Client: The target is shikimate kinase from Eubacteriales: MKARVSKCNNIILIGFMGTGKTTVGKLLAQRIGYRFVDTDQVIEQEVGLSIPEIFLKYGEQHFRQLEKQAIRRILTRSGMVLATGGGAVMDPANFSFLKEKGCVIALDASENTLWERLKAAKDRPMLFSDNPREKMKSLLEMRRPVYYKAHFVLPVDGKSPQEVVDDIIAIIKPEGGDDHTE

The starting design is a 69-residue minibinder: SNEEEREEPKKLLKIMKTLIDLLENNPKELDKALEELTETQLEIFFMLMMIAKREGITTAEEFRKIISS

This is the structural model for those sequences.
Amino acid sequence: MKARVSKCNNIILIGFMGTGKTTVGKLLAQRIGYRFVDTDQVIEQEVGLSIPEIFLKYGEQHFRQLEKQAIRRILTRSGMVLATGGGAVMDPANFSFLKEKGCVIALDASENTLWERLKAAKDRPMLFSDNPREKMKSLLEMRRPVYYKAHFVLPVDGKSPQEVVDDIIAIIKPEGGDDHTE
Amino acid sequence: SNEEEREEPKKLLKIMKTLIDLLENNPKELDKALEELTETQLEIFFMLMMIAKREGITTAEEFRKIISS
């Protein structure tokens, strides 16, 4: 009898853009033998446009309907690591559905960590003072209380993707997993 | 209405092009423009910034190509 690797039928990663949901999700799925799916990538592949292009061509309401439909279609299965877009859980119906279908883990990063990942890499002083940073902080602060309604909240500041995966594995271990008879 | 539905994406595209122009040419005016954005418009702008960073984009011309076809 093989030991269970997870107490969660699905593992769902939520959080602000730039927290590493896709990178961490891929590594986690590989480590535990689950399938990895990113809702934004599914939508992009089906529509043939990037997420911003979908907003710019069809509008927010259209995108949010595609997002809602994708979440529901993907989670008809189990054994998944799912990364969602940062806005998906702002719809309470989506959040409730995700919590019903799996363990929801929010990847949480400080404003400074997110800003360093967001700002242009090559000529920071030329492109930005701190103008977009303050608006990013405001958006993060508005959304963070919603993310904190996840089953688990995991800080990612200063951690490699591998370290974050190790932390998630500790969260999802079945109780008494260290006592099993390997 | 149908006209309003067709106008939302066009308005959004114009806003994003304006923000890209201000980012390059007039950062002080960028502050004012950012104060006017809805949550969704901010999210799209930050998605575009992340794509630009990932792609190594450093000019407004290249940046506009992300949103133009």

How does it sit?

Consultant: Its third helix carries most of the interface. Binder Phe46 lies among target Met17, Leu118, Pro132 and Met136, while binder Glu43 pairs with target Arg64 and Arg143. The first helix rests against target residues 55 to 60, and the second near Pro132 and Lys135. All structures and binding changes here are computed, not measured.

Client: Does Glu35Ile/Phe46Gln improve binding over the start?

Consultant: No, predicted binding declines sharply, and no reliable pose emerges. Binder Glu35 loses the charge that paired with target Lys135, and polar glutamine replaces the ring in the hydrophobic patch. Either could be responsible.

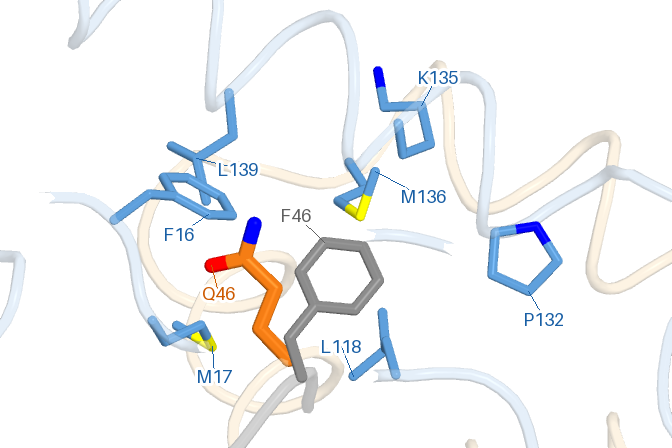
Phe46Gln overlaid on the earlier pose near target Met17, Leu118 and Pro132, with the old side chain gray, the new orange and target residues blue. Each close-up shows one of several predicted models, with close polar atoms joined by dashes; a bond that most other predictions lack is treated as absent in the text.

Client: Up, down or flat after Pro9Ala/Thr40Val?

Consultant: Up, by prediction, making this the best design so far. Binder Ala9 keeps proline's contacts with target Lys57 and Tyr58. Val40 gives up a hydrogen bond to target Glu60 but still touches it and Phe55. Alanine may suit the helix, and valine the aromatic neighbor.

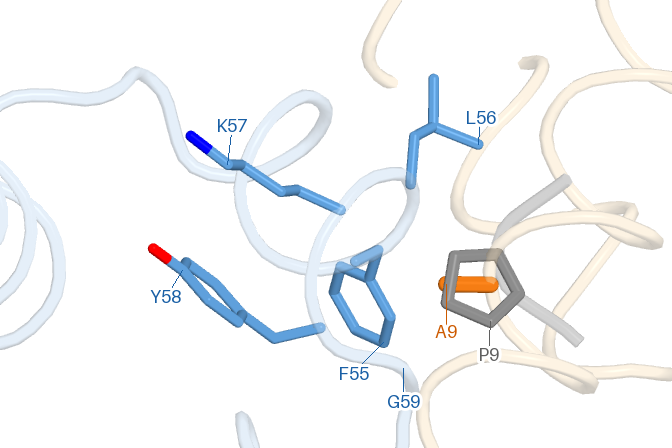
Pro9Ala beside target Lys57 and Tyr58.

Client: Is Glu8Leu/Ala9Pro/Ile67Leu the better binder?

Consultant: No, it is predicted far worse. Leu8 loses glutamate's hydrogen bond to the target Glu60 backbone, Pro9 no longer reaches target Tyr58, and Leu67 only grazes target Leu56. That edge of the interface seems to loosen.

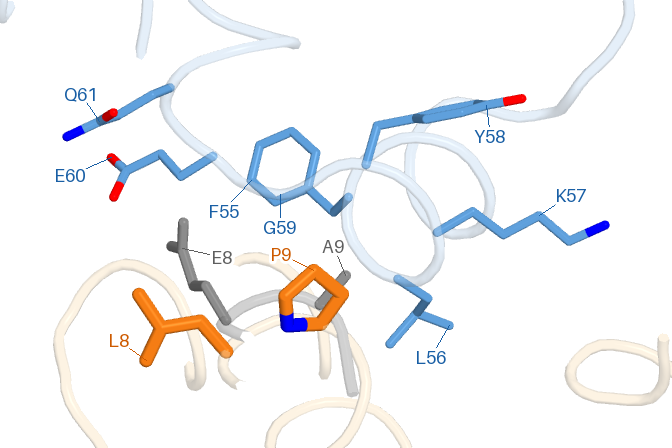
Ala9Pro and Glu8Leu along target Lys57 to Glu60.

Client: Consider Glu43Lys/Ile57Val. Does it raise, lower or preserve binding?

Consultant: It lowers predicted binding greatly, leaving the pose uncertain. Binder Ile57 only brushed target Leu127 and Phe128, so the likelier cause is a positive lysine where Glu43 bridged target Arg64 and Arg143.

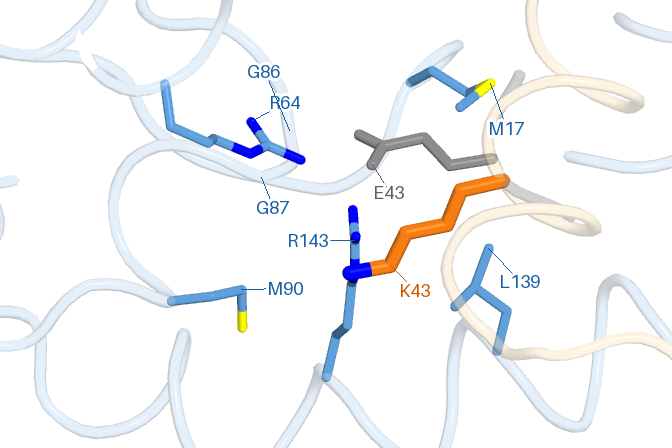
Glu43Lys overlaid on the earlier pose near target Arg64 and Arg143.

Client: Is Leu23Tyr/Glu39Asp/Ile67Val likely to be stickier?

Consultant: No, it is expected to be much less sticky. Binder residues 23 and 67 still touch target Leu127 and Leu56, respectively. Asp39, however, loses glutamate's salt bridge to target Arg143 and its contact with Met142, suggesting it is too short.

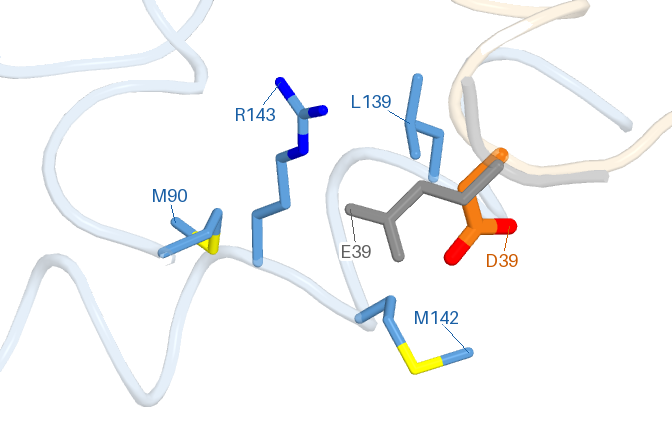
Glu39Asp near target Leu139, Met142 and Arg143.

Client: Does Leu13Met/Met49Phe improve on the best design so far?

Consultant: No, predicted binding is on a par, so neither change is kept. Met13 touches target Leu56 as leucine did. Phe49 adds target Leu127 to its contacts with Leu118 and Pro132, without evident benefit.

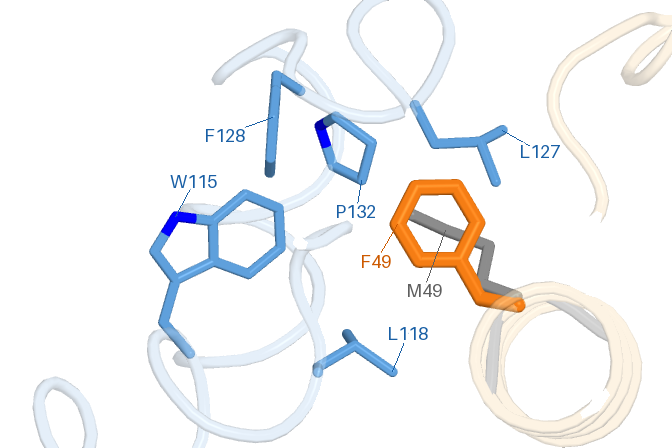
Met49Phe among target Leu118, Leu127 and Pro132.

Client: Which way does binding go with Leu34Phe/Leu42Asp/Ile44Leu?

Consultant: Far down in the prediction, with no dependable pose. Binder Leu34 lay against target Pro132 and Lys135, Leu42 against Lys135, and Ile44 against Phe55. Extra bulk, a new charge or altered branching could each disturb that fit.

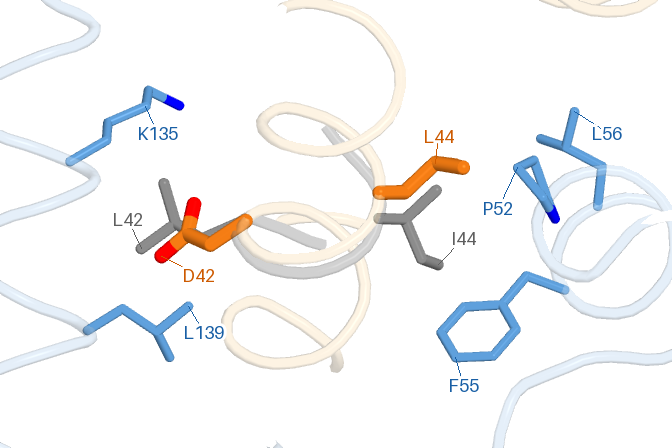
Ile44Leu and Leu42Asp with target Phe55, Lys135 and Leu139.

Client: Is Ala9Gln/Leu42Ile the stronger binder?

Consultant: No, it is predicted much weaker. Gln9 adds hydrogen bonds to the backbone of target Lys57 and Tyr58, and Ile42 reaches target Leu139 as well as Lys135. Binder Glu8 loses its bond to target Glu60, but the contacts don't clearly explain so large a drop.

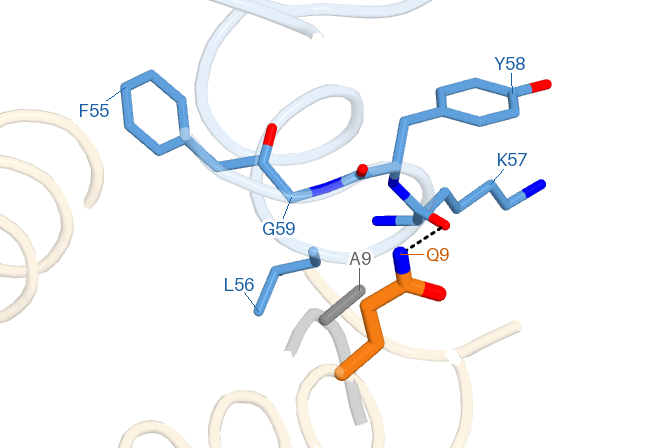
Ala9Gln beside target Leu56, Lys57 and Tyr58.

Client: Does Glu8His/Met49Glu raise, lower or preserve binding?

Consultant: It lowers computed binding steeply, and the binder cannot be placed with confidence. Glu8 had bonded to the target Glu60 backbone. Met49 lay against target Leu118 and Pro132, nonpolar surroundings where a carboxylate is probably costly.

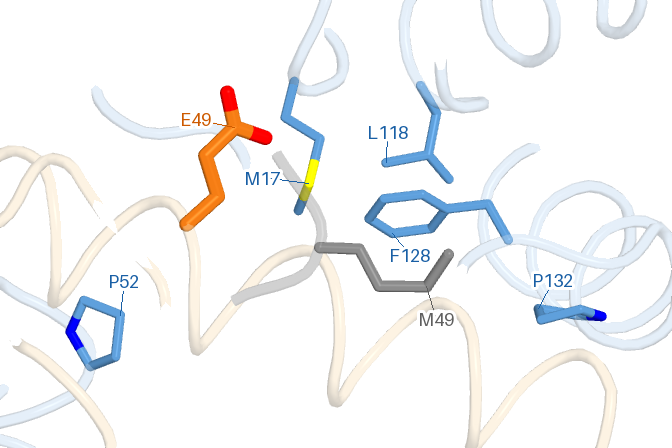
Met49Glu overlaid on the earlier pose near target Leu118 and Pro132.

Client: Would Val40Asp/Met50Tyr make it stickier?

Consultant: No, it is predicted less sticky. Asp40 gains a salt bridge to target Arg64, but leaves Phe55 and brings negative charge close to Glu60, which may outweigh the gain. Tyr50 keeps methionine's contact with target Leu118, while binder Phe46 loses its own.

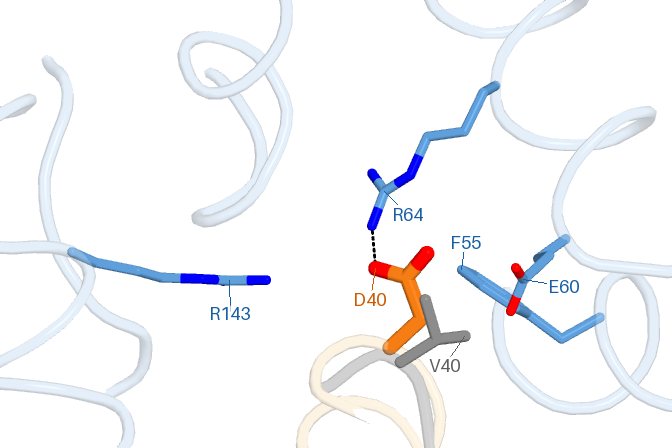
Val40Asp near target Phe55, Glu60 and Arg64.

Client: Does binding improve with Glu5Ile/Leu48Met?

Consultant: No, predicted binding declines markedly. Ile5 settles on target Tyr58, which glutamate only skimmed, and Met48 retains the contact with target Pro52. Binder Ala9 loses Tyr58, so the first helix may shift, though the cause is unclear.

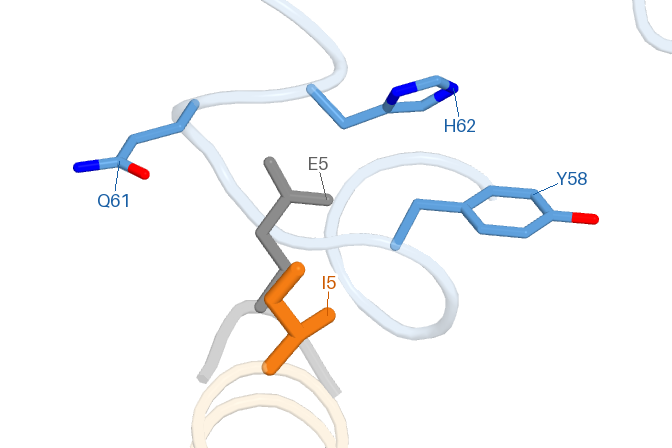
Glu5Ile near target Tyr58, Gln61 and His62.

Client: Up, down or flat for Glu5Leu/Lys53Arg?

Consultant: Well down, as modelled. Leu5 hardly meets the target. Binder Lys53 bonded to the backbone of target Glu116, Arg117 and Lys119, whereas arginine keeps only the Arg117 bond, perhaps because its broader tip fits less well. Binder Glu8 also lets go of target Glu60.

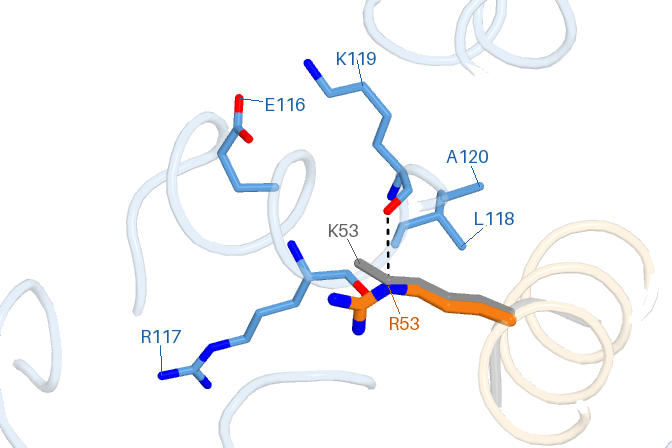
Lys53Arg beside target Glu116 to Ala120.

Client: Does Glu35Asp/Ile44Val make a better binder?

Consultant: Yes, it is predicted better, and both changes are carried forward. Asp35 forms a salt bridge with target Lys135, which Glu35 only touched in the preceding best design. Val44 meets target Leu56 as well as Phe55. Shorter side chains may let the helices seat more snugly.

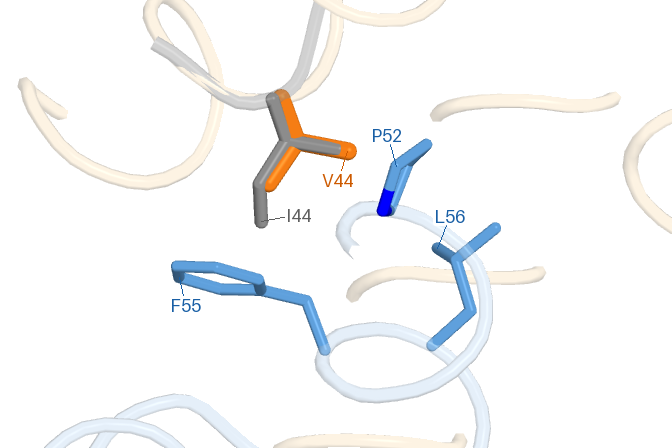
Ile44Val beside target Phe55 and Leu56.

Client: What does Glu5Asp/Leu23Met/Ile51Tyr/Ile67Val do to binding?

Consultant: It raises predicted binding, giving the best design so far. Binder Tyr51 extends from target Pro52 to Ser50, plausibly covering more surface. Met23 and Val67 keep their respective contacts with target Met126 and Leu56, while Asp5 eases away from target Gln61. No single change can take the credit.

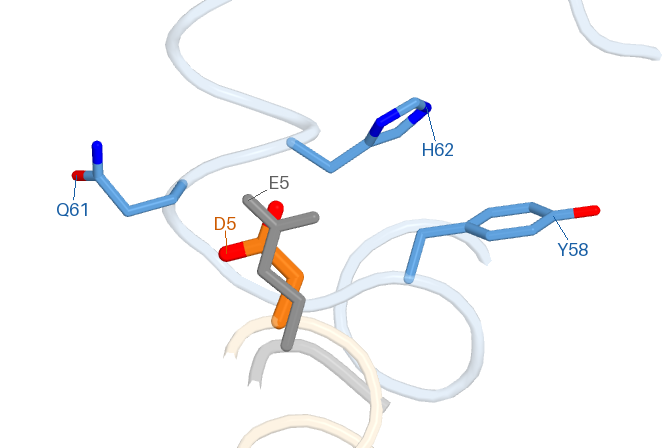
Glu5Asp near target Tyr58, Gln61 and His62.

Client: Is Glu8Ser/Leu13Arg/Met47Leu likely to be stickier?

Consultant: Yes, it is predicted stickier, and all three changes are kept. Ser8 gives up the backbone bond to target Glu60, so that bond is dispensable, and it also removes a likely repulsion from that residue. Arg13 still touches target Leu56 and now bonds to its backbone. Leu47 stays on target Phe55, trading target Ile51 for Met17 and Pro52.

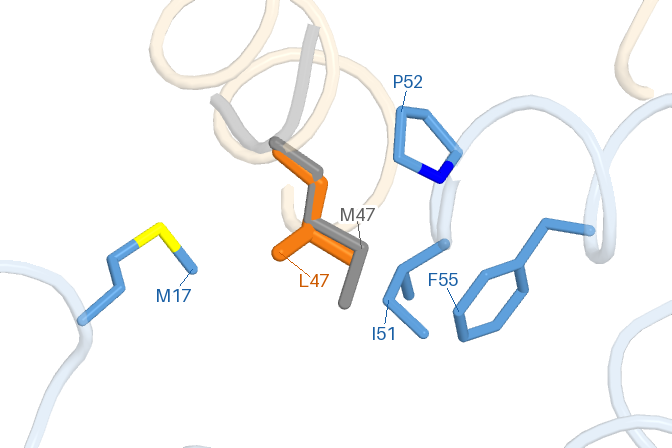
Met47Leu among target Met17, Ile51, Pro52 and Phe55.

Client: Does Leu12Pro/Glu43Gln/Phe46Tyr/Leu47Met improve on that design?

Consultant: No, predicted binding falls a long way. Gln43 makes only hydrogen bonds to target Arg64 and Arg143, probably a poor substitute for salt bridges. Tyr46 bonds to the backbone of target Pro132 and Met136, but both it and Met47 lose target Met17. Pro12 slips from target Phe55 to Leu56 and may distort the first helix.

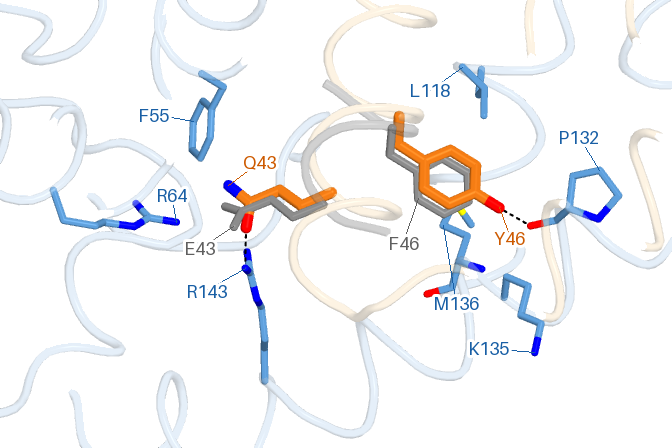
Phe46Tyr and Glu43Gln with target Arg64, Pro132, Met136 and Arg143.

Client: Up, down or flat with Glu43Lys/Met50Asp?

Consultant: Sharply down, by prediction. Lys43 faces target Arg64 and Arg143 with like charge, and Asp50 loses methionine's hold on target Leu118. Binder Glu39 also loses its salt bridge to Arg143. Both new charges look ill suited to their surroundings.

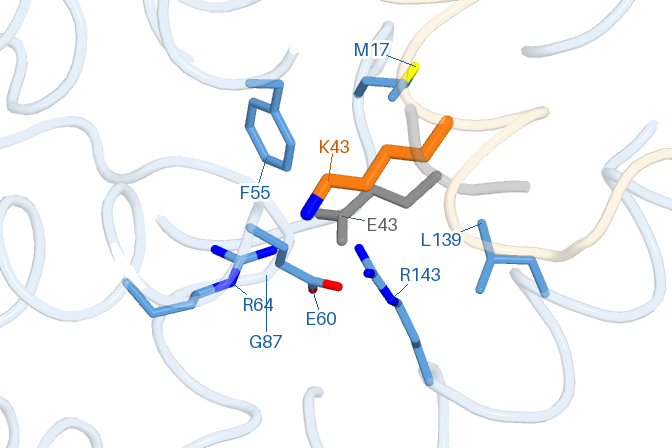
Glu43Lys near target Glu60, Arg64 and Arg143.

Client: Which design is best overall?

Consultant: The one combining Glu5Asp/Glu8Ser/Pro9Ala/Leu13Arg/Leu23Met/Glu35Asp/Thr40Val/Ile44Val/Met47Leu/Ile51Tyr/Ile67Val. It is predicted to bind far better than the start, with a confidently modelled interface.

Its sequence is: SNEEDRESAKKLRKIMKTLIDLMENNPKELDKALDELTEVQLEVFFLLMMYAKREGITTAEEFRKIVSS

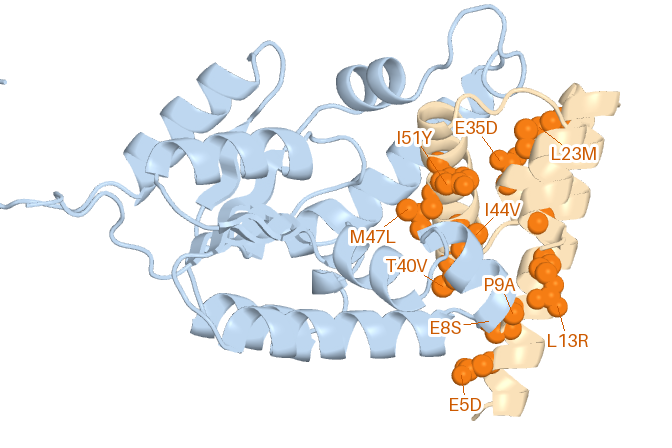
The final complex, with the target pale blue, the binder pale orange and side chains that differ from the start as orange spheres.

Client: What does this target want from a binder?

Consultant: The predictions favor a largely hydrophobic third helix with well-placed charges. Binder Phe46 covers the patch around target Met17, Leu118 and Pro132, supported by nonpolar residues at 49 and 50. Binder Val44, Leu47 and Tyr51 cover the surface around target Pro52 and Phe55.

For charges, they favor binder Glu43 facing target Arg64 and Arg143, Glu39 reaching Arg143, Asp35 beside Lys135, and Lys53 at the Arg117 backbone. On the first helix, they favor small residues at 8 and 9, with Arg13 against target Leu56.

They argue against removing or reversing the charge at binder position 43, adding polar groups at 46, placing acids at 40, 42, 49 or 50, and putting proline at 9 or 12. Extra hydrogen bonds alone do not ensure better predicted binding. Since the changes came in groups, each single-position preference remains an inference.